The binder covers a helical patch of a phosphate ABC transporter substrate-binding protein from a Gammaproteobacteria bacterium. This surface mixes positively charged side chains with threonines and an exposed phenylalanine.

Target: MFTASAKLLVAALLTAGCALARAADLYVICNAHVSLSPADVRDLFLGEKQFAGAVKLVPVDNGAAQTMFLGKVLQMNLAKYSTTWTKKSFRDGLNPPLVADSDAEALAMVKRTPGACSYVTTLAGVDVVVVSKQ

Starting minibinder: DPDVEELFQMLDQHEMLQRDFRENWRSMSEAQIMDDIMDILDMVEIIEPEIEFIMEEYRQGRPGGRPRRQ

Predicted starting complex, target first:
């Protein structure tokens, strides 16, 4: 038989569990020589910005976190994002971002590719620039 | 034929955009509705010339002859 205090403790634990289920963090990362502001990330991934100073930017999508990135940073879904890049490709001759299959692959591509930026949900201690945390 | 495969990919994108709009328009603002309709129409503007190009290739017996942008 549960006392009133035991029922309140169970309810509090269930509520606390829901409150602890925060949305995962999202880190926008760039190659070590890239100087990019958080405000410029949108323009980069929508094909509106091709350079940071003298550095040619290389946006890299991450299939493992793409839905989260599109929603949090760009406020669009995959259908609209894909349409944006189809239009950029046919009208402006821009190539859509390559798509990494995982956080690990996205991180590796950013690390080895001058000008590259991507996003991950889990950071490992590596030589990349963290542009923003969402 | 790579031209036909690209066309099917664009047609699939167009269908997904229409389906997304049909499923979600009730929760959108007026501005969002207009943006989505414009995207749907923009895809028609891209797809229509591609269809004409492919039709003309097949009419002349030269499938897959057009150079692609990078």
């Amino acid at each position: 038989m549960f006392t009133a205090s035991a029922k309140l403790l169970v309810a509090a634990l269930l509520t606390a569990g829901c409150a602890l289920a925060r949305a995962a963090d999202l880190y926008v990362i760039c190659n070590a020589h890239v100087s990019l502001s958080p405000a410029d990330v949108r323009d980069l991934f929508l094909g509106e910005k091709q350079f940071a100073g003298a550095v040619k930017l290389v946006p890299v999508d991450n299939g493992a976190a793409q839905t989260m990135f599109l929603g949090k940073v760009l406020q669009m879904n995959l259908a609209k994002y894909s349409t944006t890049w189809t239009k950029k490709s046919f009208r402006d001759g821009l190539n859509p971002p390559l798509v990494a299959d995982s956080d690990a692959e996205a991180l590796a591509m950013v690390k080895r590719t001058p000008g590259a930026c991507s996003y991950v949900t889990t950071l490992a201690g590596v030589d990349v620039v963290v542009v923003s945390k969402q | 034929d790579p031209d036909v495969e690209e066309l099917f990919q664009m047609l699939d994108q167009h269908e997904m955009l229409q389906r997304d709009f049909r499923e979600n328009w009730r929760s959108m603002s007026e501005a969002q509705i207009m943006d989505d309709i414009m995207d749907i129409l923009d895809m028609v503007e891209i797809i229509e010339p591609e269809i004409e190009f492919i039709m003309e290739e097949y009419r002349q017996g030269r499938p897959g002859g057009r150079p692609r942008r990078q």

The binder is 70 residues long, so every higher residue number below belongs to the target. At the start, its first helix lies across the patch, acidic residues on its second helix meet Lys80, Lys87 and Arg91, and a loop reaches Phe90. Nothing is measured in a lab: structures and outcomes alike are computed. Each candidate is made from the working design, the best so far.

## Candidate 1

Q: Can I order Gln13Val with Met55Arg without losing binding?

A: Yes, binding is predicted to improve greatly, and both changes enter the working design. On the first helix, Gln13 hydrogen-bonds to Thr86, whereas valine rests against Ser82 and Thr83. Met16 gains contact with Leu78 and Asp20 with Ala79, while Met10 leaves Phe90 and Leu17 leaves Ala79 and Lys80. Position 55, on the second helix, has no lasting target contact either way. Compact nonpolar packing at 13 is the likelier cause, though it is not tested alone.

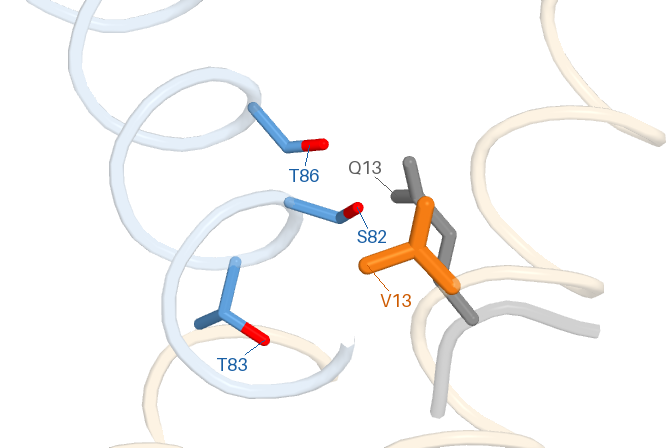
Gln13Val beside Ser82, Thr83 and Thr86, with the old side chain gray, the new one orange and target residues blue. Here and below, any dashes link polar atoms that lie close in one sampled model; the text follows the consensus of the predictions, so the two can differ.

## Candidate 2

Q: Should Asp35Gly with Ile46Gln bind better or worse than the working design?

A: Far worse, by prediction. On the second helix, Asp35 forms a salt bridge with Lys80, and Ile46 lies against Lys87 and Phe90. The variant cannot be placed reliably, so its contacts are unknown. Losing the charge, losing nonpolar packing or loosening the helix with glycine could each contribute.

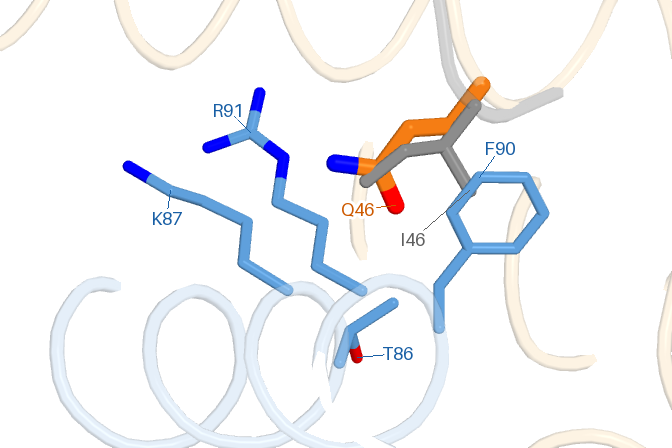
Ile46Gln overlaid on the earlier pose, with target Thr86, Lys87, Phe90 and Arg91.

## Candidate 3

Q: Claim: Asp36Thr with Asp42Asn beats the working design. Agree or disagree?

A: Disagree; modelled binding is much weaker. These second-helix aspartates form salt bridges, Asp36 with Lys80 and Asp42 with Lys87 and Arg91. Their neutral replacements only graze those partners, and a new Ile46 contact with Thr86 does not compensate. Asparagine nearly matches aspartate in shape, suggesting that charge matters here.

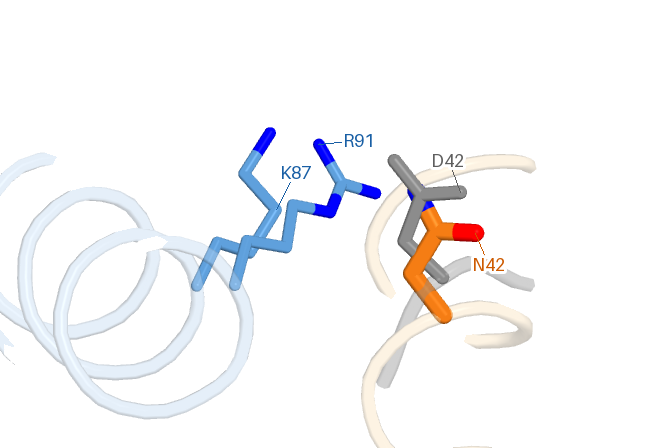
Asp42Asn beside target Lys87 and Arg91.

## Candidate 4

Q: What's the verdict on Asp35Phe with Asp39Pro?

A: Very unfavourable, with far weaker predicted binding. Asp39, midway along the second helix, bridges Lys80 and Lys87 and touches Thr83, while Asp35 also pairs with Lys80. No dependable arrangement emerges for the variant. Both charges disappear, and proline, which cannot donate a backbone hydrogen bond, may distort the helix.

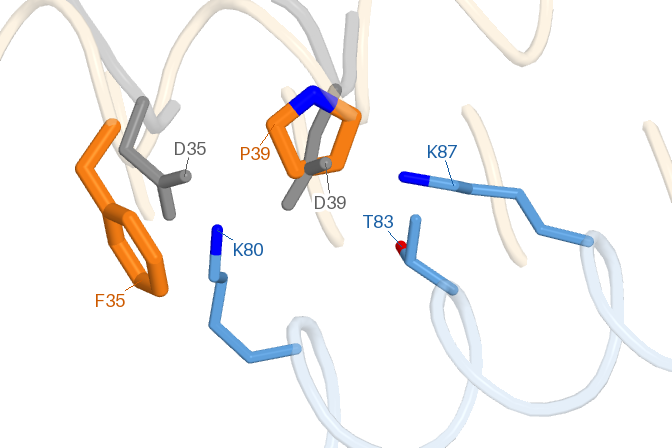
Asp39Pro and Asp35Phe overlaid on the earlier pose, with target Lys80, Thr83 and Lys87.

## Candidate 5

Q: Can I order Asp20Glu with Asp35Glu without worrying about binding?

A: No, binding is expected to drop. Both side chains keep their charge but grow longer. Glu35 still pairs with Lys80, and Ile46 gains contact with Thr86. On the first helix, Glu20 still touches Ala79 but loses aspartate's hydrogen bond to Asn77, a target loop residue that may suit a shorter partner.

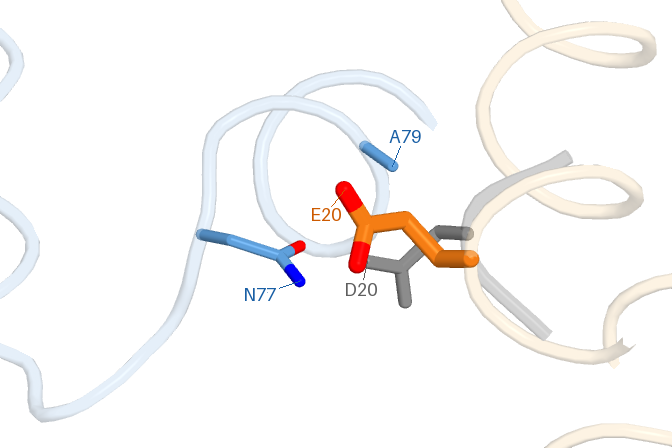
Asp20Glu beside target Asn77 and Ala79.

## Candidate 6

Q: I'm considering Asp42Leu with Ile46Trp. Is it better or worse than the working design?

A: Worse; predicted binding falls steeply. The variant's position on the target is uncertain. Leucine cannot reproduce Asp42's salt bridges to Lys87 and Arg91, and tryptophan may be too bulky for Ile46's place against Lys87 and Phe90.

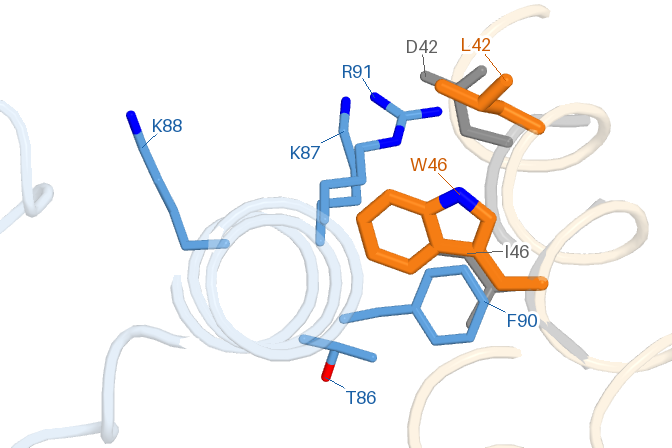
Ile46Trp and Asp42Leu overlaid on the earlier pose, near target Lys87, Phe90 and Arg91.

## Candidate 7

Q: Claim: Glu45Met with Ile46Ala makes a better binder. Agree or disagree?

A: Disagree; it is computed to bind far worse, with no trustworthy placement. Glu45, on the second helix, only brushes Arg91 in the working design, whereas Ile46 sits against Lys87 and Phe90. Shrinking isoleucine to alanine is therefore the more plausible cause, although the changes are not separated.

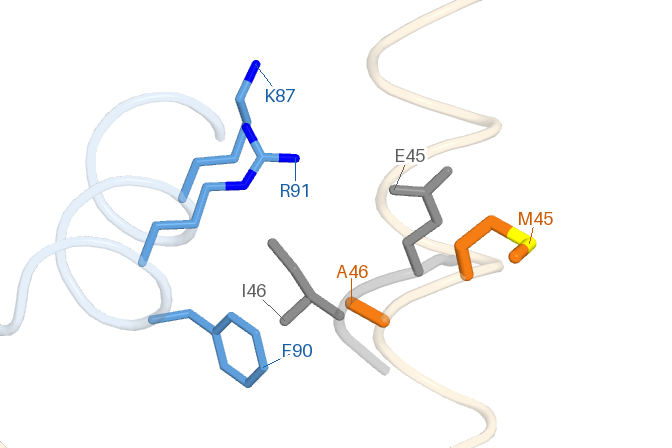
Ile46Ala and Glu45Met overlaid on the earlier pose, with target Lys87, Phe90 and Arg91.

## Candidate 8

Q: What's the verdict on Val13Phe with Glu45Asp?

A: Neutral. Predicted binding is about the same, so the working design stays. Where valine meets Ser82 and Thr83, phenylalanine reaches Thr83, Thr86 and Phe90, and the binder shifts. Gln9, Met10 and Met43 gain contact with Phe90, while Met16 leaves Leu78 and Ala79 and Leu17 leaves Thr83. These gains and losses may cancel. Asp45, like glutamate, hardly reaches Arg91.

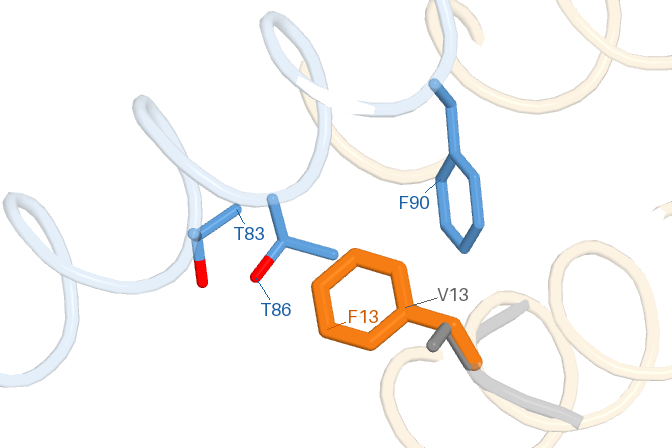
Val13Phe with the old binder overlaid on the new pose, beside target Thr83, Thr86 and Phe90.

## Candidate 9

Q: Can I order Leu17Lys with Asp42Trp and expect binding to hold?

A: No, a large loss is predicted, and the complex cannot be modelled with confidence. Leu17 on the first helix offers Thr83 a nonpolar surface, so lysine might bring an unwelcome charge to an already positive patch. Tryptophan at 42 replaces the acidic partner of Lys87 and Arg91 with a bulky neutral ring.

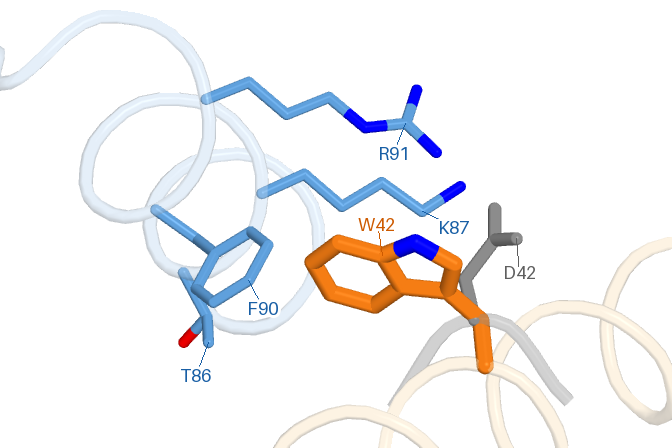
Asp42Trp beside target Thr86, Lys87, Phe90 and Arg91.

## Candidate 10

Q: Would Asp20Asn with Met43Ile bind better or worse than the working design?

A: Much worse, as modelled. Asp20 contacts Asn77 and Ala79, while Met43 on the second helix lies over Thr83 and Thr86. The variant has no reliable contacts to explain the loss. Branched isoleucine may fit less well than flexible methionine, but asparagine's different hydrogen bonding could also matter.

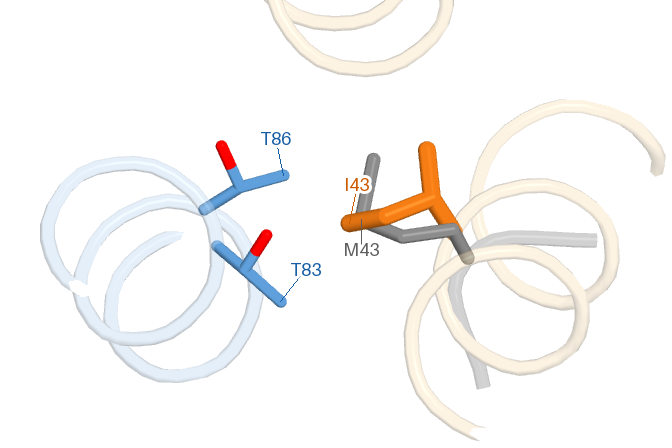
Met43Ile beside target Thr83 and Thr86.

## Candidate 11

Q: Claim: Met43Tyr with Ile46Trp improves on the working design. Agree or disagree?

A: Disagree; predicted binding is far weaker. Met43 and Ile46, about a helical turn apart, together cover Thr83, Thr86, Lys87 and Phe90. The variant finds no convincing placement, perhaps because large rigid rings crowd this stretch and hold the helices apart.

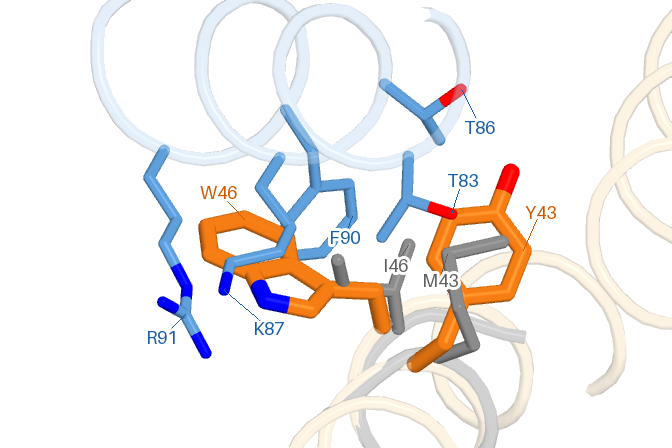
Ile46Trp and Met43Tyr overlaid on the earlier pose, near target Thr83, Thr86, Lys87 and Phe90.

## Candidate 12

Q: What's the verdict on Val13Asn with Arg69Ser?

A: Unfavourable, with weaker binding expected. Valine's packing against Ser82 and Thr83 gives way to asparagine, which touches Ala79 and hydrogen-bonds to its backbone and to Thr83. In the binder's loop, serine loses Arg69's contact with Phe90. Met10 regains Phe90 and Leu17 regains Ala79 and Lys80, while Met16 leaves Leu78 and Ala79 and Asp20 leaves Ala79. This resembles the starting interface, so a polar residue at 13 may undo the earlier rearrangement, though the loop change could share the blame.

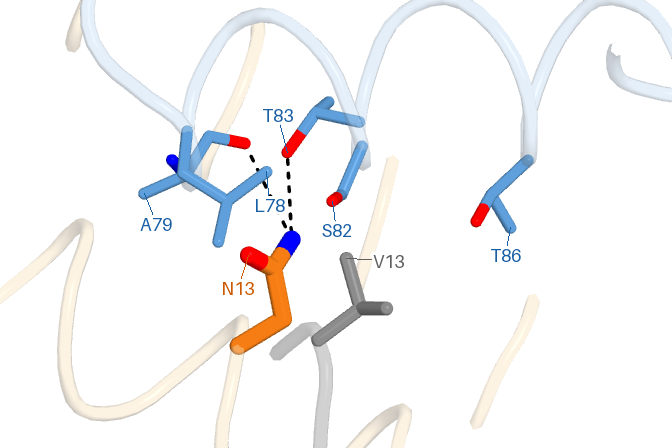
Val13Asn beside target Leu78, Ala79, Ser82, Thr83 and Thr86.

## Candidate 13

Q: Can I order Glu45Trp with Ile46Arg without giving up binding?

A: No, computed binding drops sharply, and where the variant sits is unclear. Glu45 has only a marginal contact with Arg91 to lose. Arginine at 46, however, replaces nonpolar packing against Lys87 and Phe90 with a charge that Lys87 and Arg91 may repel.

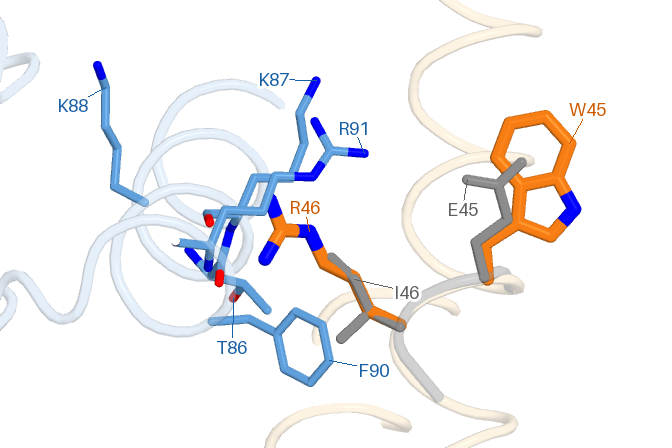
Ile46Arg and Glu45Trp overlaid on the earlier pose, near target Lys87, Phe90 and Arg91.

## Candidate 14

Q: I'm weighing Glu45Phe with Arg69Asn. Is it better or worse than the working design?

A: Worse; predicted binding declines. Neither new residue keeps a consistent target contact, so Glu45's faint approach to Arg91 and Arg69's packing against Phe90 both go. Alongside candidate 12, this suggests that the long arginine helps cover Phe90, although neither candidate isolates it.

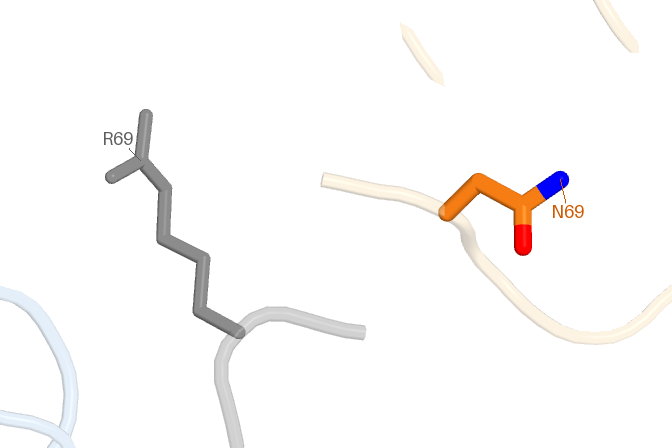
Arg69Asn with the old binder overlaid on the new pose and no target residue near enough to draw.

## Candidate 15

Q: Claim: Asp20Glu with Ile46Arg binds better than the working design. Agree or disagree?

A: Disagree; it is predicted to bind far worse, without a credible bound arrangement. Glutamate may again forfeit Asp20's hydrogen bond to Asn77, and arginine probably suits Lys87 and Phe90 less well than isoleucine does.

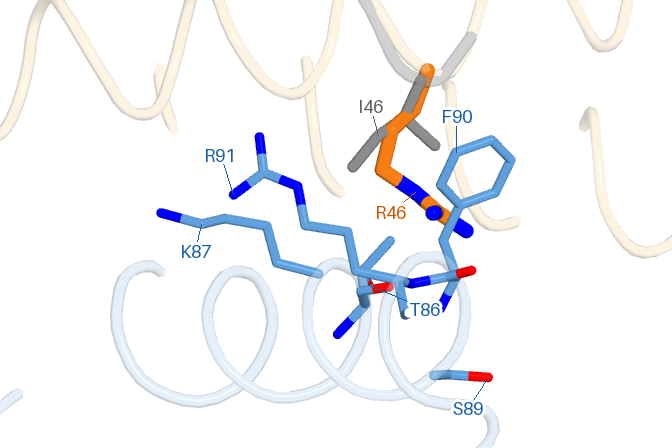
Ile46Arg overlaid on the earlier pose, near target Lys87, Phe90 and Arg91.

## Candidate 16

Q: What's the verdict on Asp20Ser with Pro49Ala?

A: Favourable: predicted binding improves, and both changes join the working design. Ser20 gives up aspartate's contact with Ala79 but keeps the hydrogen bond to Asn77, so a charge seems unnecessary here. On the second helix, Pro49 has no regular target contact, whereas alanine meets Phe90. Removing proline may also steady the helix. Either change could supply the gain.

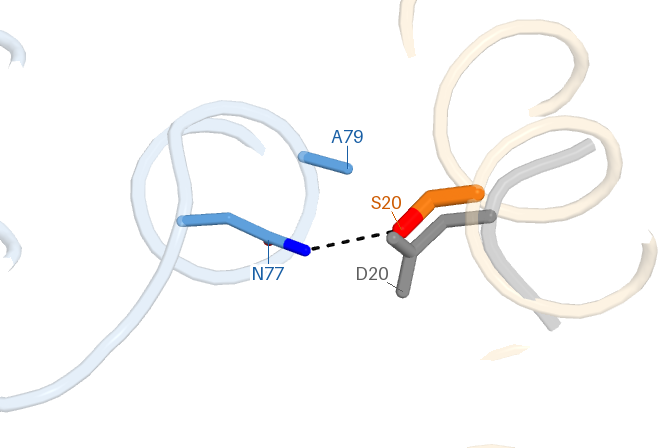
Asp20Ser beside target Asn77 and Ala79.

## What this target wants

The best design carries Gln13Val, Asp20Ser, Pro49Ala and Met55Arg. It is predicted to bind far better than the start, with a confidently modelled interface.

Final design: DPDVEELFQMLDVHEMLQRSFRENWRSMSEAQIMDDIMDILDMVEIIEAEIEFIREEYRQGRPGGRPRRQ

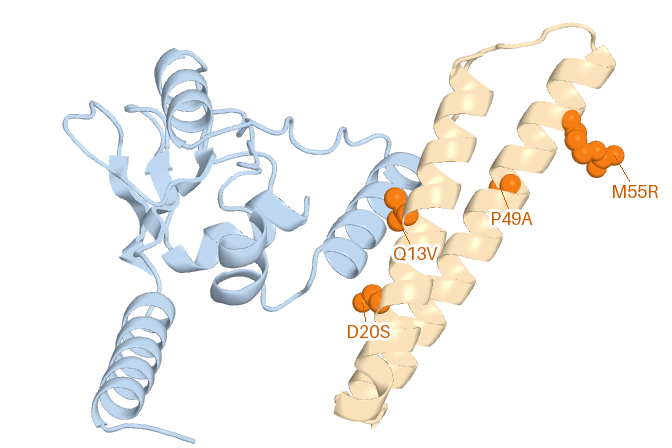
The final complex, with the target pale blue, the binder pale orange and side chains that differ from the start as orange spheres.

Because the changes come in pairs, preferences at single positions are inferences. The predictions favour acidic residues at binder positions 35, 36, 39 and 42, facing target Lys80, Lys87 and Arg91. Beside them, they favour the medium-sized nonpolar Met43 and Ile46, with Met10, Ala49 and Arg69 also gathered around Phe90.

On the first helix, they favour a nonpolar residue at 13, where valine and phenylalanine both appear to serve, supported by Met16 and Leu17. Position 20 appears to suit a short side chain that hydrogen-bonds to Asn77.

The predictions argue against removing the acids that pair with the target, placing proline within the second helix, adding positive charge at 17 or 46, crowding 42, 43 or 46 with large rings, and shortening Arg69. Every candidate that replaces Ile46 is predicted to bind far worse.